Scientist: The target is acylphosphatase from Cryptosporidium: MLRCEFEVFGKVQGVSFRKYTFLKANELDIFGWCKNTSSGTVIGELEGDEDSVLKMIDFLKKEGSPGSVINKCVVSNSQTVTEHVFDSFRIKM

The starting nanobody, numbered sequentially along its chain, is: QVQLQESGGGLVQPGGSLRLSCAASGTILGTSYSGWYRQAPGKERELVASIFPDGSTIYAESVEGRFTISRDNVKNTLYLQMNSLKPEDTAMYYCRDGRHKSWGQGTQVTVSS

In silico complex, binder last:
Amino acid sequence: MLRCEFEVFGKVQGVSFRKYTFLKANELDIFGWCKNTSSGTVIGELEGDEDSVLKMIDFLKKEGSPGSVINKCVVSNSQTVTEHVFDSFRIKM
Amino acid sequence: QVQLQESGGGLVQPGGSLRLSCAASGTILGTSYSGWYRQAPGKERELVASIFPDGSTIYAESVEGRFTISRDNVKNTLYLQMNSLKPEDTAMYYCRDGRHKSWGQGTQVTVSS
């Protein structure tokens, strides 16, 4: 399994970006969370099968929600893990 | 523990309609995310429709205008009304609650002449 952190920059708040992120994560069996920041970005953590996490990162870099504009997605703190830390994918407030 | 049971699938001709149901126990559907996903043979599982606690809905582009997700909080049941069905809608359909982390057995929908 792979675990990593992300931050998405652009027009990503007020456009249902976290809801679409949540739905895509459930589609790919990704655990973790996402949250709006006071800086206008969306941050979170991803945990899952390596192929699924790579597909999730691609979604965050290229697609997002219909009303979103993605300027960049920064992925950090990638690590190979053997056990789940998360038990679901959550939208944090 | 949360339990979800899909039903209502079947064989239908193009242009026909089906209504899928998802009965829930161990949770109250209106207090978390609920949704429908589907997987066709040889394809990845994809979102079909979702409903959030605030009542907002999200649909896959391929089903918008044809499918309607709804929730009956009295019966604690999630529905998917599928109209104007196409052969491309043929798949195993799964419901999901925001508290569940595993997929159930699903209900098969087959749209064929």

Every structure and outcome here is a model's prediction, not an experimental result.

Is the mutant with Y33F, D54Q and K101R a better binder than the starting design?

Colleague: No, it's predicted to be far poorer. The binder's Tyr33 in CDR1 rests against the target's Phe22 and Leu23, its Asp54 in CDR2 forms a salt bridge with target Lys19, and its Lys101 in CDR3 grazes target Phe31 and Asp87. The mutant has no reliable pose. Losing the charge at 54 may hurt, but the three mutations can't be separated.

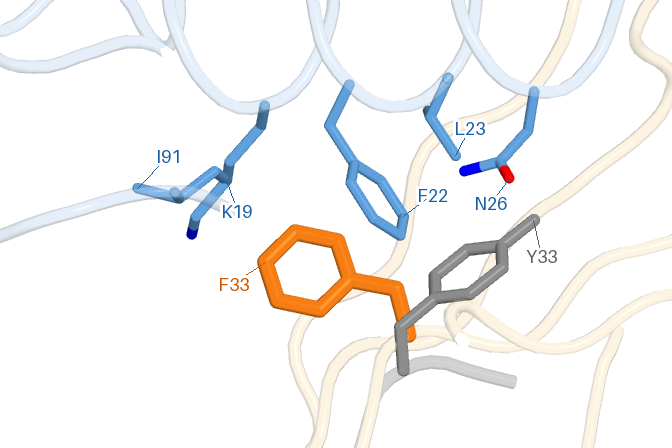
Y33F near target Phe22 and Leu23, with the old side chain gray, the new one orange and target residues blue. Throughout, dashed lines are the polar contacts of just the one model drawn; only those that persist from model to model count as bonds in the text.

Scientist: Do F52W and S56Y together increase binding, decrease it or leave it unchanged?

Colleague: They decrease it sharply in the prediction. In CDR2, Phe52 lies against Lys19, Phe22 and Leu23 of a target helix, while Ser56 hydrogen-bonds to that lysine. Two bulkier side chains may crowd the helix, though no dependable pose emerges to show it.

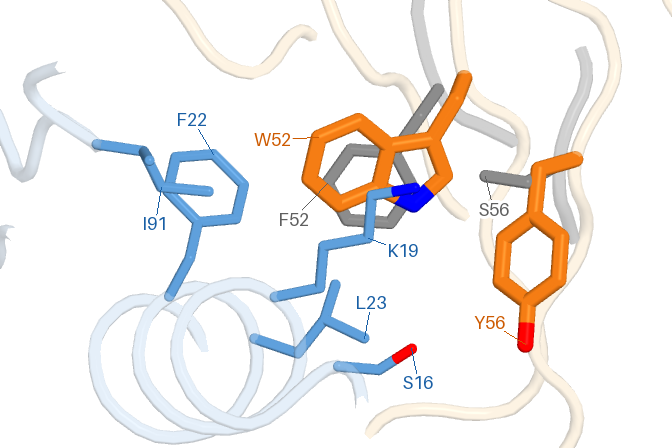
F52W and S56Y near target Lys19, Phe22 and Leu23.

Scientist: Would Y33I with R96S make the binder better?

Colleague: Probably not; it's predicted to be much worse. The binder gives up its ring against target Phe22 and Leu23. It also loses CDR3's Arg96, which hydrogen-bonds to the backbone of target Asn26 and pairs with target Asp29. Either loss could explain why the mutant can't be placed with confidence.

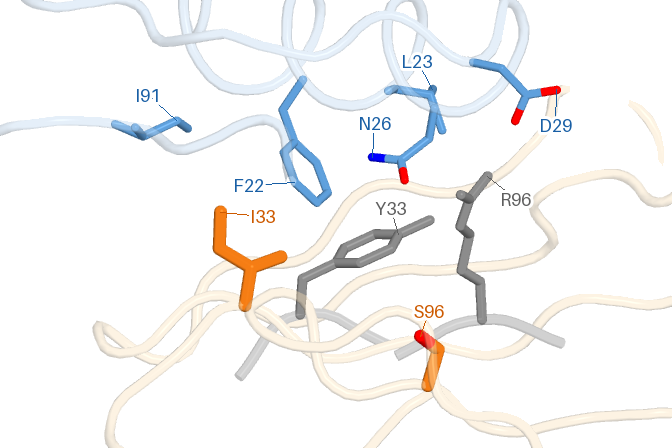
Y33I and R96S near target Phe22, Leu23, Asn26 and Asp29.

Scientist: Does the I58V mutant bind more tightly than the starting design?

Colleague: No, far less tightly, according to the model. Ile58 in CDR2 nestles against the target's Lys19, Tyr20 and Leu23. Valine is only one carbon smaller, yet the pose becomes uncertain, which suggests this patch needs isoleucine's full reach.

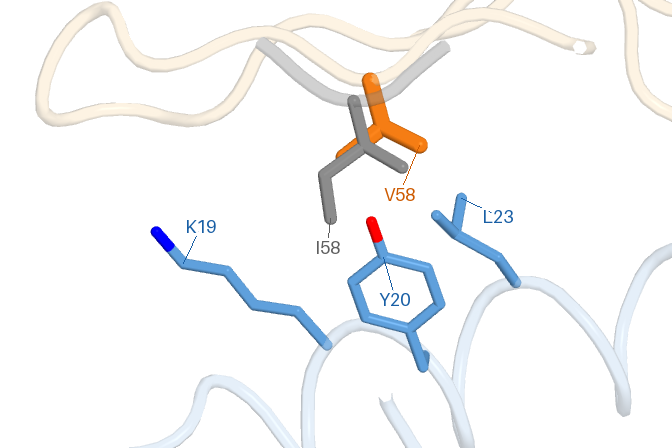
I58V near target Lys19, Tyr20 and Leu23.

Scientist: Is F52E with R96L a gain, a loss or neutral?

Colleague: A large predicted loss, with no convincing pose. Glutamate puts a charge where the binder's Phe52 covers the target's nonpolar Phe22 and Leu23. Leucine can't reproduce Arg96's polar bonds to target Asn26 and Asp29. Both may contribute.

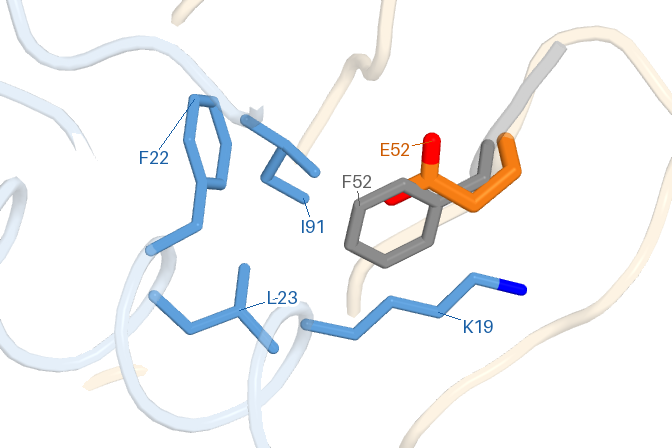
F52E near target Lys19, Phe22 and Leu23.

Scientist: How would binding shift with I28P, D54E and S56T?

Colleague: It would probably strengthen, and this becomes the current lead. Glu54 keeps the salt bridge to target Lys19, and Thr56 leans on that lysine instead of hydrogen-bonding to it. Position 28 in CDR1 has no stable contact before or after.

Elsewhere, the binder's framework Tyr37 moves its hydrogen bond from target Leu23's backbone to Asn26, and its Leu47 settles against target Glu27. The binder's Ser50 eases off target Leu23, and its Arg96 loses the bridge to target Asp29. No single mutation can take the credit.

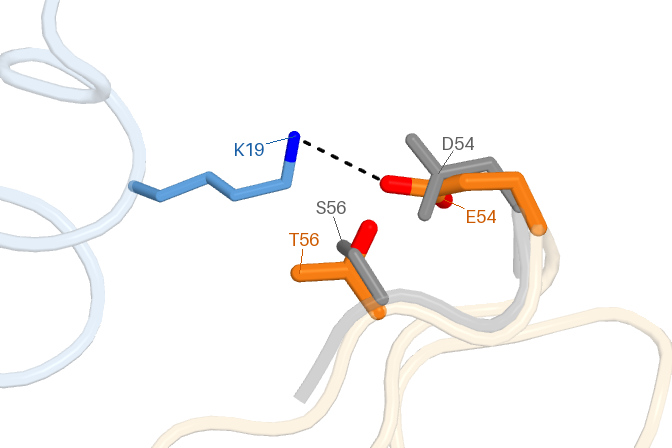
D54E and S56T near target Lys19.

Scientist: Is the mutant with T56S and R99K a better binder than the current lead?

Colleague: No, it's predicted to be poorer, and its pose is unsure. Serine lacks threonine's methyl group, which may help the binder sit against target Lys19. Arg99 in CDR3 has no steady partner on the target, but its replacement could still matter.

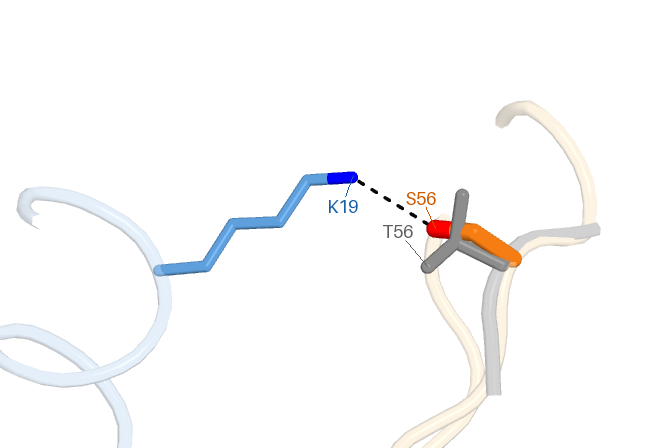
T56S near target Lys19.

Scientist: How would you classify the effect of S50M with I58T?

Colleague: Binding is greatly decreased in the model, and no clear pose remains. Ser50 in CDR2 only brushes target Leu23, so methionine may not have room. Threonine is shorter and more polar than Ile58, probably a poor match for target Tyr20 and Leu23.

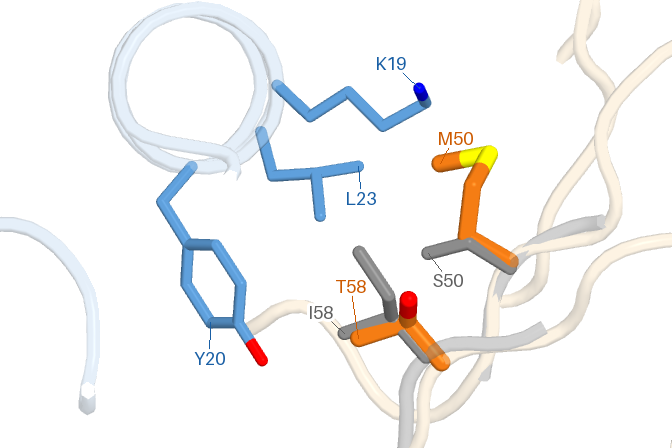
S50M and I58T near target Lys19, Tyr20 and Leu23.

Scientist: Would I58R make the binder better?

Colleague: Probably not; the prediction looks far worse, without a trustworthy pose. Arginine brings a positive charge close to target Lys19 and replaces a compact hydrophobic contact with Tyr20 and Leu23. Since valine also fares badly, I infer that shape matters as well as charge.

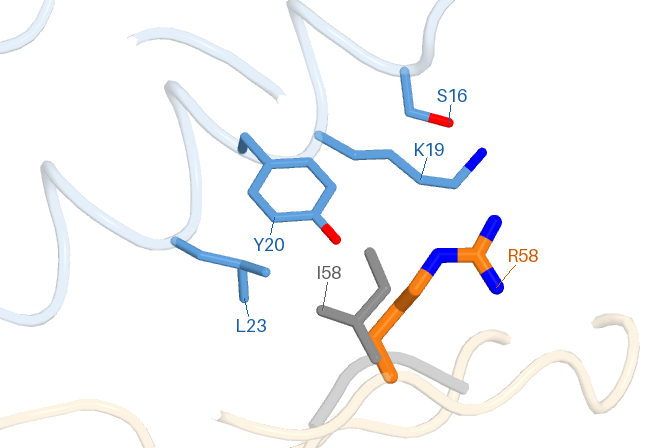
I58R near target Lys19, Tyr20 and Leu23.

Scientist: Does the mutant with Y33V, F52I and K101N bind more tightly than the current lead?

Colleague: No, it's expected to bind much less tightly, and its placement is unresolved. Both binder rings over target Phe22 and Leu23 become smaller branched side chains, which may cover them poorly. Lys101, which rests on target Asp87, changes too, so the cause stays open.

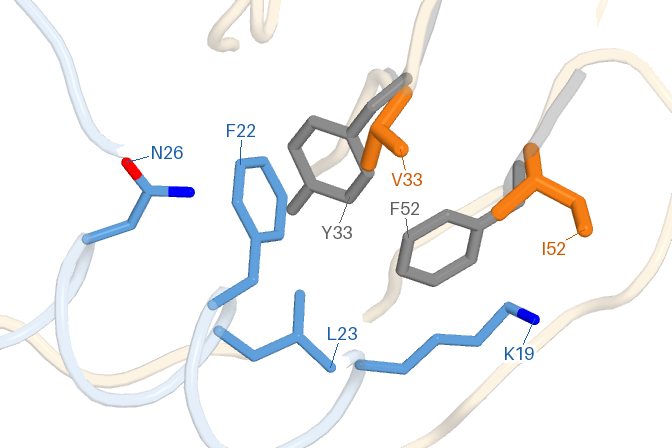
Y33V and F52I near target Lys19, Phe22 and Leu23.

Scientist: Would you label S34N with K101S a gain, a loss or neutral?

Colleague: A predicted gain, and both carry forward into the current lead. Position 34 in CDR1 makes no lasting target contact either way. Where Lys101 rests on target Asp87, serine only skims the loop residues Phe31 and Asp87. The contacts don't explain the improvement.

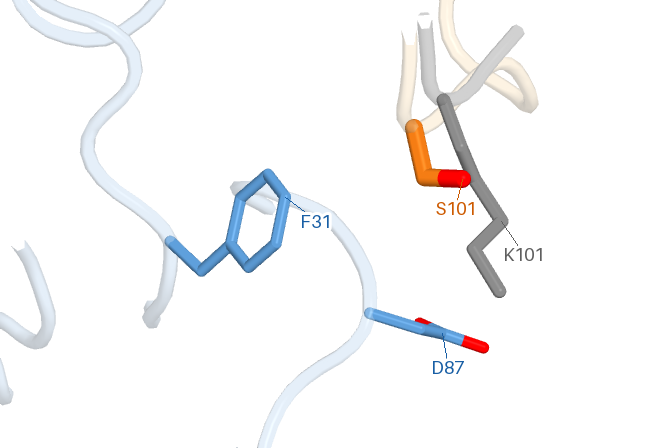
K101S near target Phe31 and Asp87.

Scientist: What happens to binding with E54D and I58Y?

Colleague: It would likely weaken a great deal, with no settled pose. Aspartate keeps the charge and bridges to target Lys19 in the starting design. I therefore suspect Tyr58, whose ring may not fit isoleucine's place against target Tyr20 and Leu23, though this pair doesn't isolate it.

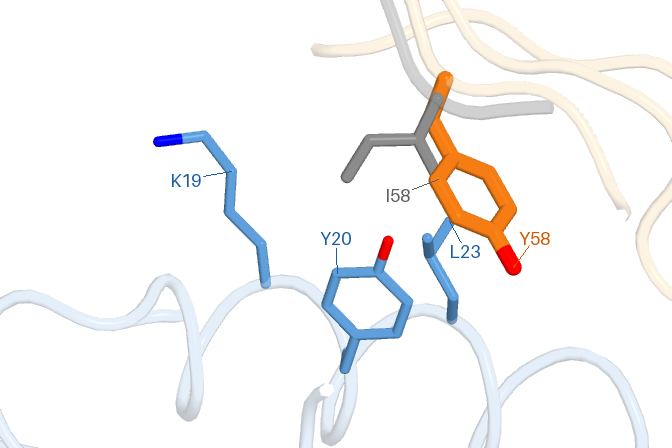
I58Y near target Lys19, Tyr20 and Leu23.

Scientist: Is the mutant with R96S and S101R a better binder than the current lead?

Colleague: No, it's far poorer in the model, which can't place it reliably. The binder's Arg96 now just grazes target Asn26, and its Ser101 skims target Phe31 and Asp87, so lost contacts explain little. Arg96 might support CDR3's shape, or arginine might be too bulky at 101.

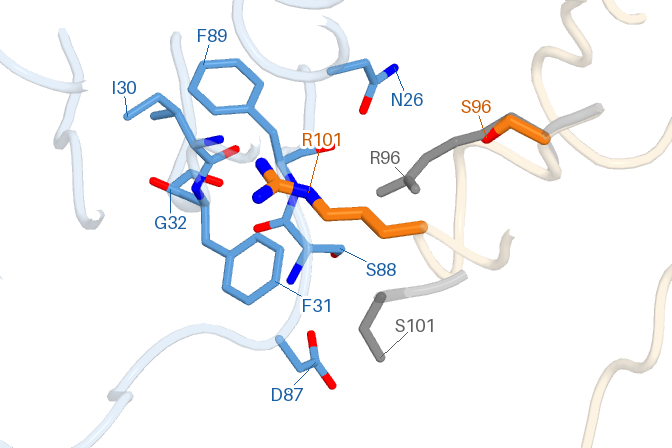
R96S and S101R near target Asn26, Phe31 and Asp87.

Scientist: Do E54Y, R96Q and S101L increase binding, decrease it or leave it unchanged?

Colleague: Predicted binding decreases steeply, and the pose is doubtful. Tyrosine can't keep Glu54's salt bridge to target Lys19. The two CDR3 mutations alter only light contacts, with target Asn26, Phe31 and Asp87, but may share the blame.

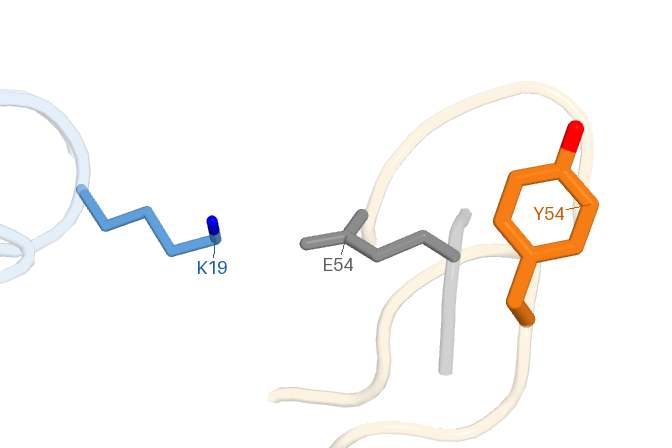
E54Y near target Lys19.

Scientist: Would S32D make the binder better?

Colleague: Probably, yes; it's predicted to be far better and becomes the current lead. Ser32 in CDR1 has no steady target contact, whereas aspartate forms a salt bridge with Arg90 on a target strand. The backbone of the binder's Gly98 also gains a hydrogen bond to that arginine. This mutation earns the credit alone, probably by adding an anchor beyond the helix.

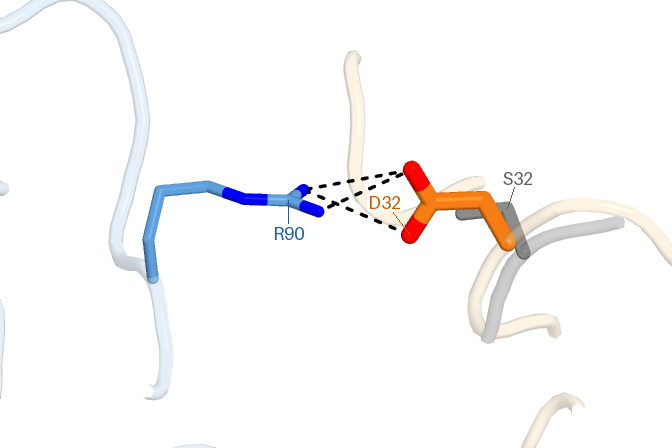
S32D near target Arg90.

Scientist: Does the mutant with I58V and S101R bind more tightly than the current lead?

Colleague: No, far less tightly by prediction, with no credible pose. Valine again shortens the side chain against target Lys19, Tyr20 and Leu23, a change that is costly by itself in the starting design. Arginine may also crowd target Phe31, which the binder's Ser101 now rests against.

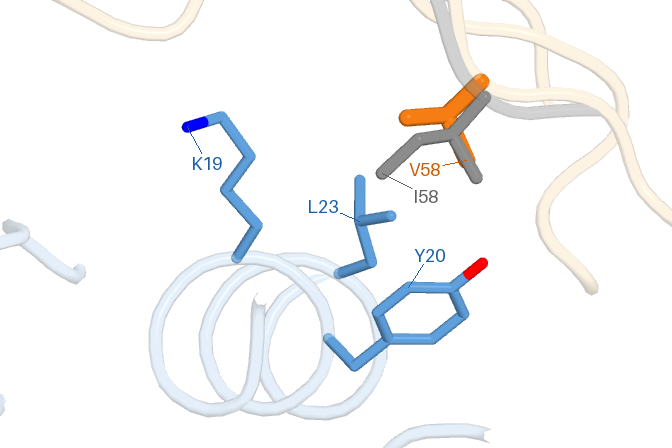
I58V near target Lys19, Tyr20 and Leu23.

Scientist: Which design is best overall?

Colleague: The one carrying I28P, S32D, S34N, D54E, S56T and K101S. It's predicted to be far better than the start, with a confidently modelled interface.

Its sequence is: QVQLQESGGGLVQPGGSLRLSCAASGTPLGTDYNGWYRQAPGKERELVASIFPEGTTIYAESVEGRFTISRDNVKNTLYLQMNSLKPEDTAMYYCRDGRHSSWGQGTQVTVSS

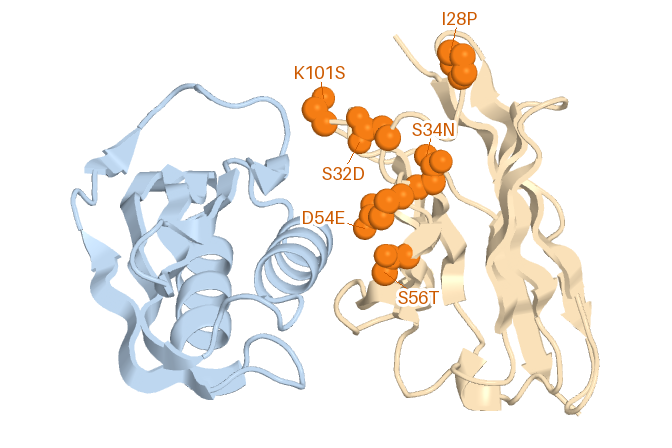
The whole final complex, with the target pale blue, the binder pale orange and side chains that differ from the start as orange spheres.

Scientist: What does this target want from a binder?

Colleague: The predictions favor hydrophobic cover for the target helix around Tyr20, Phe22 and Leu23, supplied by the binder's Tyr33, Phe52, Leu47 and Ile58. Around that, they favor acidic side chains facing the target's positive charges: binder Asp32 for Arg90, Glu54 for Lys19 and Glu44 for Lys55. Small residues appear to suit binder positions 56 and 101, with threonine against target Lys19 and serine against target Phe31.

The framework contributes too, although no mutant tests it. The binder's Tyr37 meets target Asn26 and Glu27, and its Arg45 and Trp103 bond to target Asp29.

The clearest thing to avoid is replacing the binder's Ile58, where valine and arginine each fare badly alone. The predictions also discourage changing its rings at 33 and 52, removing the charge at 54, replacing Arg96 or putting arginine at 101, though those warnings rest on combined mutations.